Biochemist: One isoleucine of the target, a Shewanella protein annotated as a prokaryotic membrane lipoprotein lipid attachment site, sits amid hydrophobic side chains from our 69-residue minibinder.

The target sequence is: MMNINNFLSFTVLIATITACSPQTPEWVLYGNINGLNRQEWSGATNEQQLGTAAYWLLSFERKGWLDDPRLIKNDNFKPTAATLRNCINDYLSFSDEETNAIVDKCVQINRWSHLSK

The starting binder is: SEEEFLKEAAEFMIKFAEENGDEYDIDPEKDDAFDLAIILAKMGGKNPEYKEIFKKVMDQLMYYIRKDQ

Co-folded model of the target and the binder:
Amino acid sequence: MMNINNFLSFTVLIATITACSPQTPEWVLYGNINGLNRQEWSGATNEQQLGTAAYWLLSFERKGWLDDPRLIKNDNFKPTAATLRNCINDYLSFSDEETNAIVDKCVQINRWSHLSK
Amino acid sequence: SEEEFLKEAAEFMIKFAEENGDEYDIDPEKDDAFDLAIILAKMGGKNPEYKEIFKKVMDQLMYYIRKDQ
Repeated sequence: MMNINNFLSFTVLIATITACSPQTPEWVLYGNINGLNRQEWSGATNEQQLGTAAYWLLSFERKGWLDDPRLIKNDNFKPTAATLRNCINDYLSFSDEETNAIVDKCVQINRWSHLSK
Repeated sequence: SEEEFLKEAAEFMIKFAEENGDEYDIDPEKDDAFDLAIILAKMGGKNPEYKEIFKKVMDQLMYYIRKDQ
């Protein structure tokens, strides 16, 4: 029979862990953290594209390449990812470059790039 | 020159939009390479049959954007 003190300590730890907000929003988790190439992107759903765009923005922030880290915080994150997704789709229509080059250009076009990059 | 190219690109984009029944907020006297690039991407996305000219103009805009960074 489990000790009441051990049971309460374990329950409190589980409750505090489950009460923490997830660090990665659920809508981002539909994306691919490693990005998508042109073929994968073209076959992806809107949600997969949006989450993948979010992961690209997170990668840029981790590398210090975003001029304003607020772009990916709170209520700004989803709109910024949507803007990136739309730019990628537009740019793909007239360019044969891979997504990594197009993402780079889209971030620069929107003035999101860190100048020291 | 960059200034001359930007004005010519803006005027082309205005004319193209008018001929295709669209209107974009383009100012040939004020818009810089970033402003034009944002709009040109949307125009290219909406008009894929003209991808050759949009790619050429975008490549030159990207050259100026990257030169200034």

How do they meet?

Structural biologist: That isoleucine is Ile109. Residues I mention from 87 upward are the target's, and the lower numbers are the binder's. The binder's second and third helices cover a helical surface bearing Tyr91, Phe94, Lys105, Gln108 and Ile109, with Arg111 on an adjoining loop. All structures and outcomes here are computed, and none is measured in an assay.

Biochemist: What is the impact of glutamate in place of Phe54, on the third helix?

Structural biologist: Predicted binding strength falls sharply. Both side chains only graze the target's Phe94, but Gly45 loses its backbone hydrogen bond to Ser93, and Met58 leaves Ile109. The phenylalanine may support the binder's own packing, which a charge would disturb.

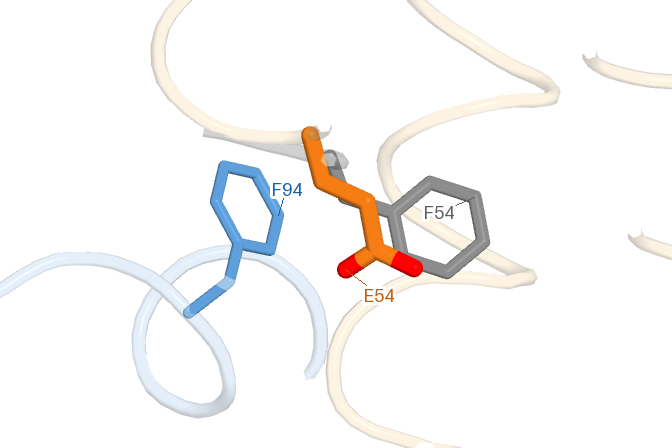
Glutamate in place of Phe54 near Phe94, with the old side chain gray, the new one orange and the target's residues blue. Throughout, dashed lines are the polar contacts of just the one model drawn; the text goes by what most predictions agree on, which may be fewer bonds.

Biochemist: Is the mutant with asparagine in place of Phe34, on the second helix, predicted to bind more strongly?

Structural biologist: Yes, it is. The ring lies against the target's Gln108, Ile109 and Arg111. Asparagine keeps touching Arg111 and hydrogen-bonds to the backbone of the other two, so a small amide seems to suit this helix end. Asp35 also gains a salt bridge to Arg111, and Ile65 settles against Gln108 and Ile109. This becomes the best design so far, and the next mutants build on it.

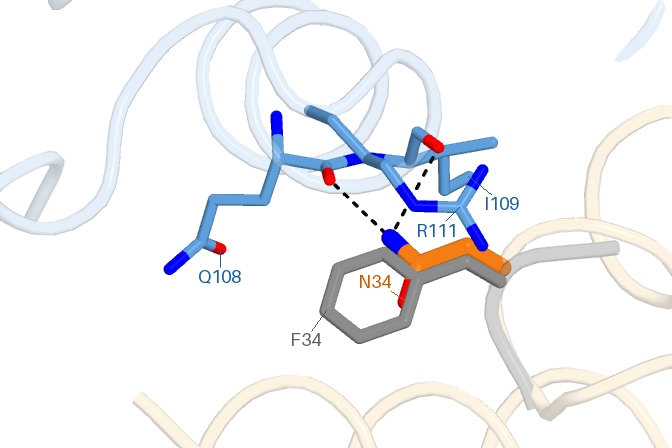
Asparagine in place of Phe34, with the target's Gln108, Ile109 and Arg111.

Biochemist: Weaker or stronger, with leucine in place of Gln69 at the binder's tip?

Structural biologist: Neither, in the prediction. Glutamine hydrogen-bonds to the target's Gln108 and the backbone of Ser113, and touches His114. Leucine gives up those bonds but rests against Gln108 and His114, which perhaps compensates. Gln69 stays.

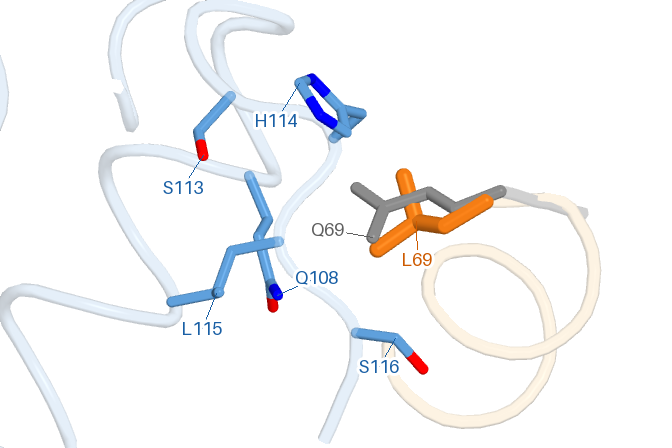
Leucine in place of Gln69, with the target's Gln108, Ser113, His114 and neighbours.

Biochemist: Would phenylalanine in place of Arg66, on the third helix, help or hurt?

Structural biologist: It is predicted to hurt badly. Arginine lies along the target's Lys105, despite their like charges, and hydrogen-bonds to Gln108. The ring touches both but cannot make that bond, which may outweigh any relief from repulsion. Asn34 and Ile65 also lose their holds on Ile109.

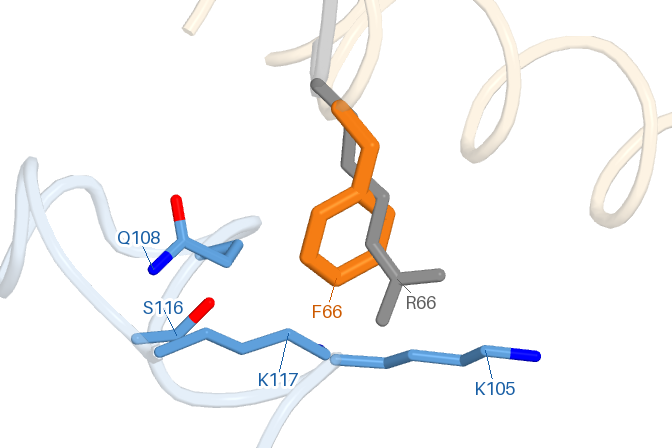
Phenylalanine in place of Arg66, with target residues including Lys105 and Gln108.

Biochemist: Does leucine in place of Met62, on the same helix, leave binding intact?

Structural biologist: Yes, predicted binding is essentially untouched. Methionine contacts the target's Lys105, Gln108 and Ile109, and leucine trades Gln108 for Tyr91, while Arg66 moves off Lys105. A similarly sized hydrophobe apparently serves as well. With no gain, Met62 remains.

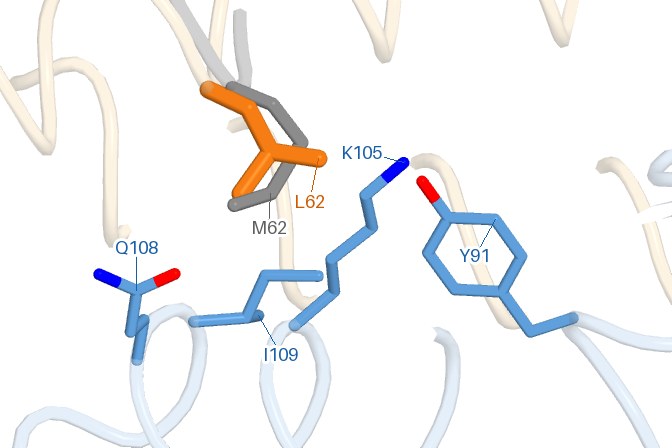
Leucine in place of Met62, with the target's Tyr91, Lys105, Gln108 and Ile109.

Biochemist: What does asparagine in place of Lys51, early in the third helix, do?

Structural biologist: Predicted binding strength decreases. Both residues lie against the target's Phe94, so the contacts don't explain it. Lysine's long hydrocarbon stem may cover the ring better than a short amide can.

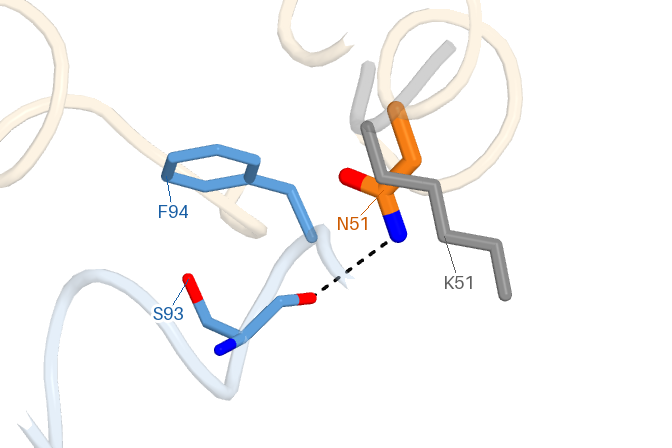
Asparagine in place of Lys51, with the target's Ser93 and Phe94.

Biochemist: Should tyrosine in place of Asp35, on the second helix, give tighter binding?

Structural biologist: No, the model has it binding more weakly. Aspartate forms a salt bridge with the target's Arg111, whereas tyrosine finds no lasting partner. Asn34 picks up a hydrogen bond to Arg111, but that seems not to replace the charge pair. Lys55 also slips off Ser95.

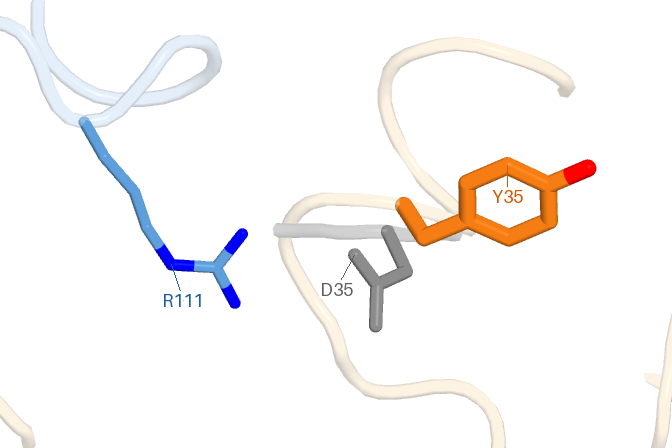
Tyrosine in place of Asp35, with the target's Arg111.

Biochemist: Is the binder weaker or stronger with aspartate in place of Met62?

Structural biologist: It is predicted to be far weaker. Where methionine spans the target's Lys105, Gln108 and Ile109, aspartate just brushes Lys105. Ala41 gains contact with Tyr91, but Met58 leaves Ile109 and Gly44 loses its backbone bond to Ser93. Even beside a lysine, this position appears to need nonpolar bulk more than an opposite charge.

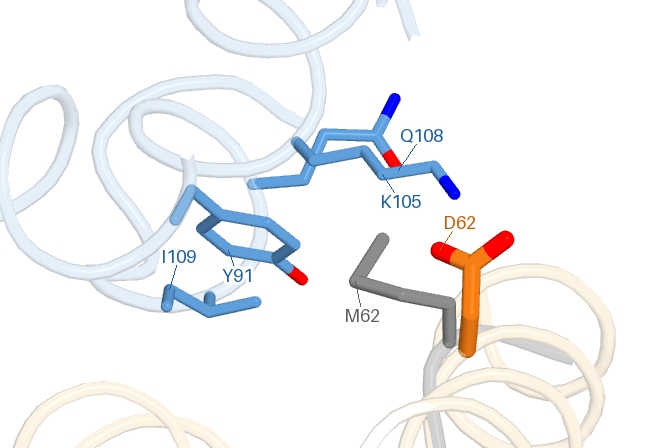
Aspartate in place of Met62, with the target's Tyr91, Lys105, Gln108 and Ile109.

Biochemist: Does leucine in place of Phe54 help or hurt?

Structural biologist: It hurts predicted binding. Phenylalanine's light touch on the target's Phe94 gives way to no stable contact. That is little to lose, so the ring may also brace the binder. Leucine costs less than glutamate did in the starting design, consistent with a preference for a large hydrophobe.

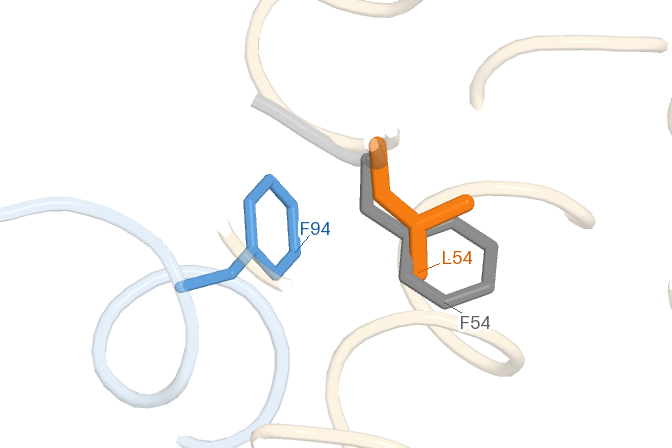
Leucine in place of Phe54, with the target's Phe94.

Biochemist: Is binding preserved with asparagine in place of Asp35?

Structural biologist: No, it is severely impaired in the model. Asparagine has nearly the same shape, yet the salt bridge to the target's Arg111 goes and no persistent contact replaces it. Asp32 loses its own bridge to Arg111, and Ile65 leaves Gln108 and Ile109, although Lys30 reaches Asn110. Together with the tyrosine result, this suggests that the negative charge matters.

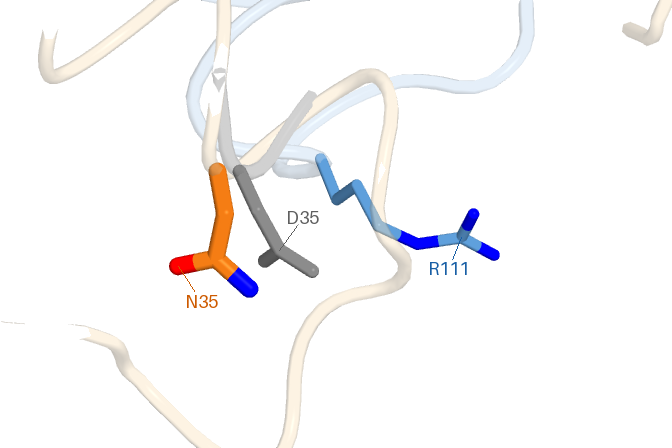
Asparagine in place of Asp35, with the target's Arg111.

Biochemist: How does glutamate in place of Ala37, on the second helix, affect things?

Structural biologist: Predicted binding strength drops steeply. Alanine sits against the target's Ile109, and with glutamate the model finds no reliable way to seat the binder, so I can't describe new contacts. A larger, charged group probably cannot fit that close nonpolar spot.

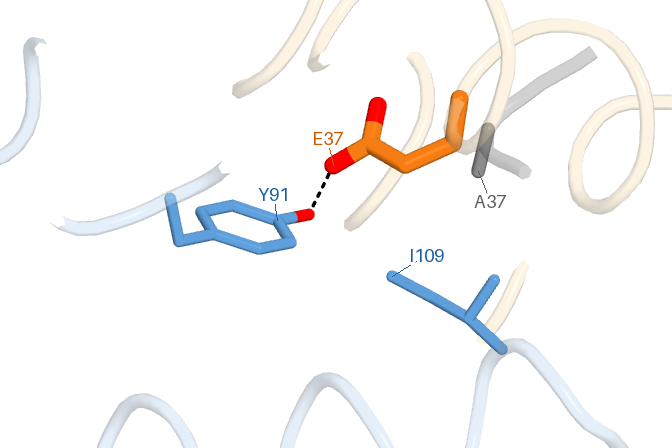
Glutamate in place of Ala37, with the target's Tyr91 and Ile109.

Biochemist: Is the mutant with lysine in place of Arg66 expected to bind more strongly?

Structural biologist: No, it is expected to bind more weakly. Lysine still touches the target's Gln108, but lacks arginine's hydrogen bond to it and the contact with Lys105. Positive charge alone seems insufficient. Both replacements lose that bond, which points to the reach and bonding geometry of the guanidinium group.

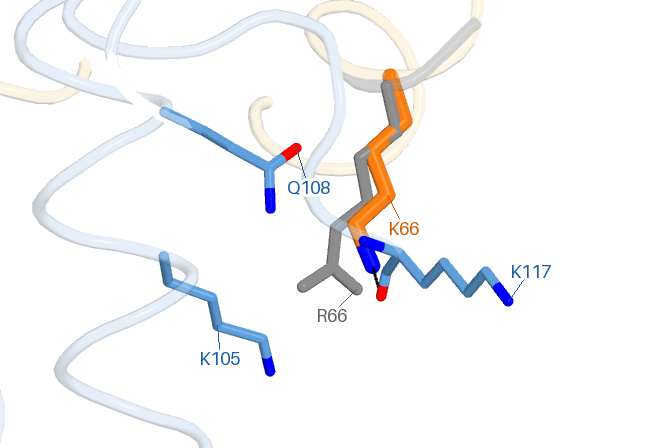
Lysine in place of Arg66, with the target's Lys105, Gln108 and Lys117.

Biochemist: Stronger or weaker, with isoleucine in place of Lys51?

Structural biologist: Much weaker, by the prediction. Lysine lies on the target's Phe94, while isoleucine touches Ser93 instead. Lys55 also leaves Ser95, and Met58 leaves Ile109. Since asparagine costs something too, length and flexibility may count for more here than hydrophobicity.

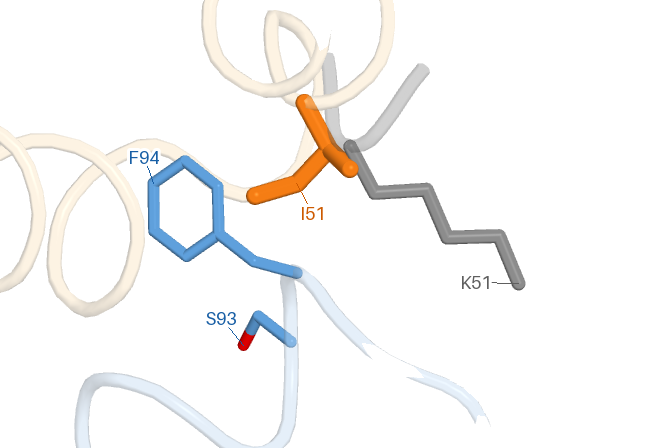
Isoleucine in place of Lys51, with the target's Ser93 and Phe94.

Biochemist: Would phenylalanine in place of Met58, midway along the third helix, help or hurt?

Structural biologist: It is computed to hurt a great deal. Methionine reaches the target's Tyr91, Phe94 and Ile109, but the ring keeps only the aromatic pair. Met62 loses Ile109 too, and Ile65 loses Gln108. New contacts, Ile38 with Asn110 and a Lys55 salt bridge to Glu97, don't make up for it. The rigid ring may wedge the helix out of position.

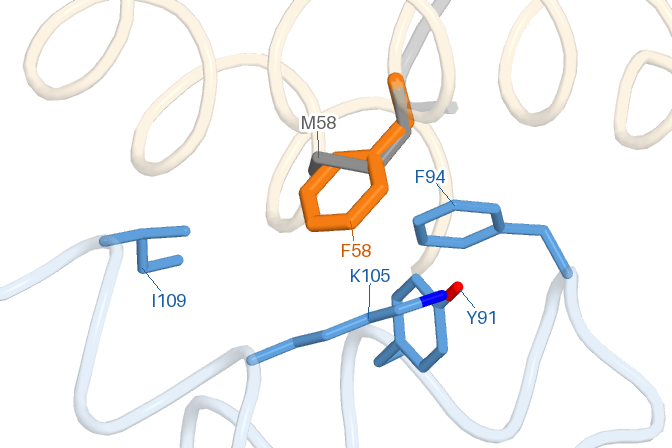
Phenylalanine in place of Met58, with the target's Tyr91, Phe94, Lys105 and Ile109.

Biochemist: Does valine in place of Ala41, on the second helix, leave binding intact?

Structural biologist: Yes, and predicted binding improves. Alanine only skims the target's Asp90 and Phe94, while valine nestles against Cys87, Asp90 and Tyr91. Its two extra methyl groups probably fill a gap. This mutant, carrying Asn34 and Val41, is now the best design so far and the basis for comparison.

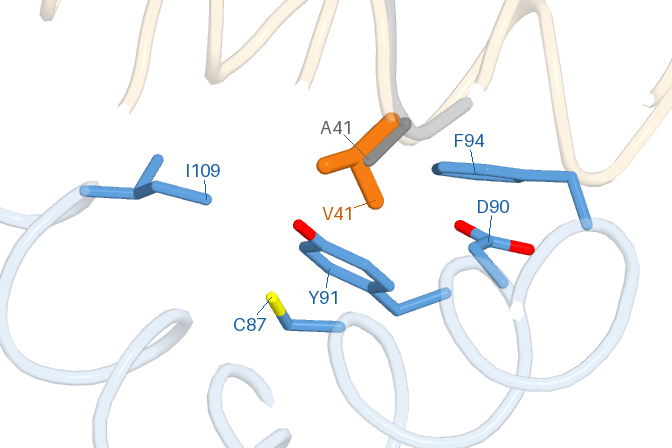
Valine in place of Ala41, with target residues including Cys87, Asp90 and Tyr91.

Biochemist: What is the effect of leucine in place of Gly45, farther along that helix?

Structural biologist: Predicted binding strength decreases greatly. Glycine makes only glancing contact with the target's Asp90, Ser93 and Phe94. Leucine presses against Ser93 and forms a backbone hydrogen bond to it, while Val41 loses Cys87. These changes don't clearly explain so large a drop, though the bulk may hinder a close approach.

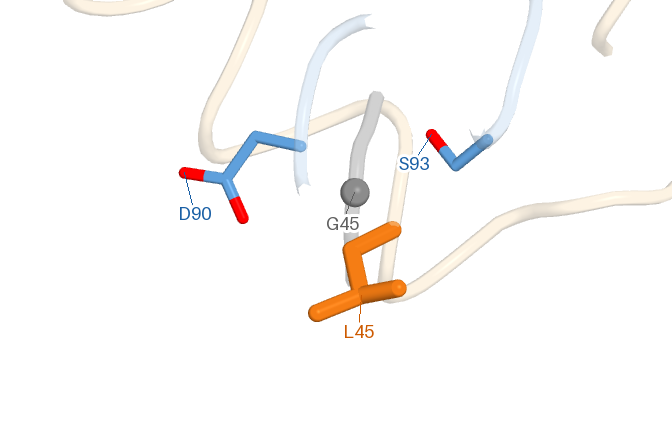
Leucine in place of Gly45, with the target's Asp90 and Ser93.

Biochemist: Is serine in place of Lys55, on the third helix, predicted to strengthen binding?

Structural biologist: No, the prediction is comparable. Either residue hardly reaches the target's Phe94. Lys51 gains a salt bridge to Asp96, and Arg66 packs less against Gln108. The position looks peripheral, and Lys55 is kept.

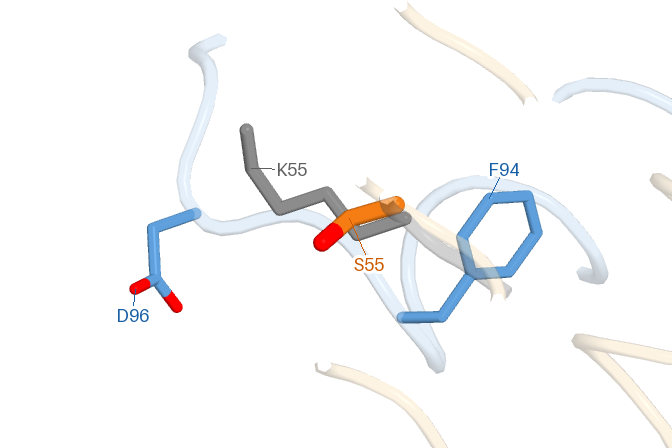
Serine in place of Lys55, with the target's Phe94 and Asp96.

Biochemist: Weaker or stronger, with alanine in place of Gly45?

Structural biologist: Neither, as modelled. Alanine turns glycine's faint contacts into packing against the target's Asp90 and a backbone bond to Ser93. In exchange, Gly44 loses its bond to Ser93, Val41 leaves Cys87, and Phe54 eases off Phe94. Leucine also costs the Cys87 contact, so size more plausibly separates the two mutations. Gly45 stays.

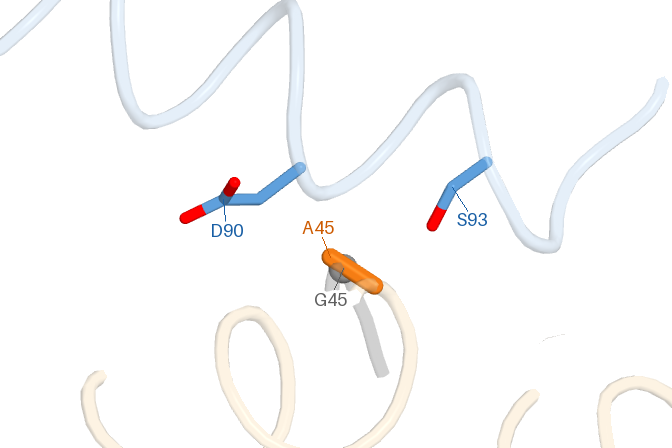
Alanine in place of Gly45, with the target's Asp90 and Ser93.

Biochemist: Would tryptophan in place of Met62 help or hurt?

Structural biologist: It hurts, according to the prediction. Tryptophan retains methionine's contacts with the target's Lys105, Gln108 and Ile109 and adds a hydrogen bond to Tyr91. However, Asn34 loses its bond to the Ile109 backbone, Met58 leaves Ile109, and Ile65 leaves Gln108. The large ring seems to gain at its neighbours' expense.

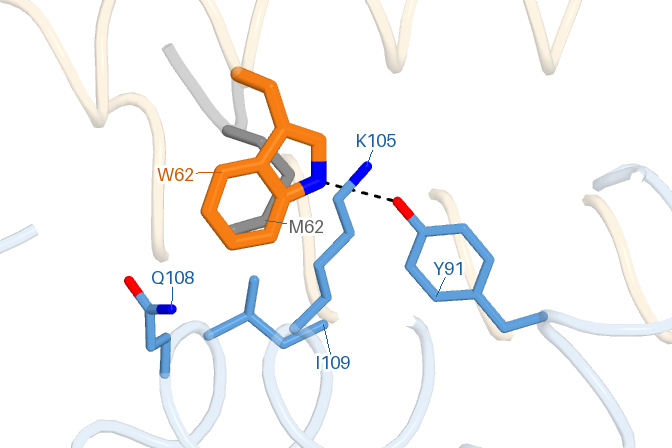
Tryptophan in place of Met62, with the target's Tyr91, Lys105, Gln108 and Ile109.

Biochemist: Which design comes out best overall?

Structural biologist: The one with asparagine in place of Phe34 and valine in place of Ala41. It is predicted to bind more strongly than the starting binder, and its interface is modelled with confidence.

Its sequence is: SEEEFLKEAAEFMIKFAEENGDEYDIDPEKDDANDLAIILVKMGGKNPEYKEIFKKVMDQLMYYIRKDQ

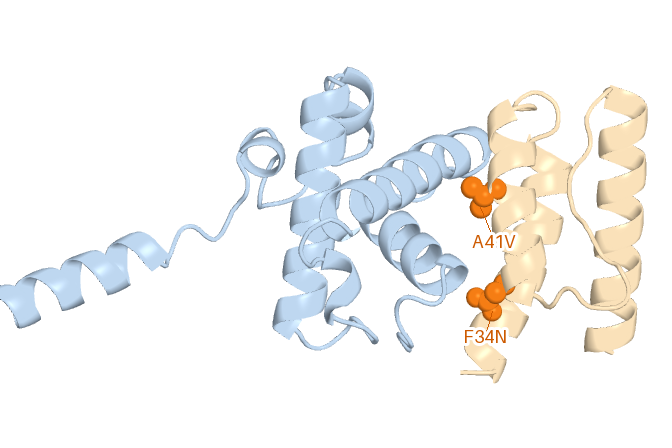
The whole final complex, with the target pale blue, the binder pale orange and the side chains that differ from the start as orange spheres.

Biochemist: So what does this target want from a binder?

Structural biologist: The predictions favor closely fitted nonpolar side chains over the target's Tyr91, Phe94 and Ile109. On the binder, that means a small Ala37 and Ile38 against Ile109, Val41 beside Cys87 and Tyr91, an aromatic Phe54, a flexible Met58, and methionine or leucine at 62. Ile65 adds cover, though neither it nor Ile38 is tested by mutation.

Around that patch, they favor Asn34 bonding to the target's backbone, Asp35 joining Asp32 at Arg111, Arg66 bonding to Gln108, and the long Lys51 beside Phe94. Position 45 does best with glycine or alanine, while 55 tolerates serine and 69 tolerates leucine.

They argue against acidic side chains at 37, 54 or 62, against removing the charge at 35, and against shorter residues at 51 or replacements for Arg66 that lose its hydrogen bond. They also disfavor leucine at 45 and aromatic rings at 58 or 62, where added bulk comes with lost contacts elsewhere.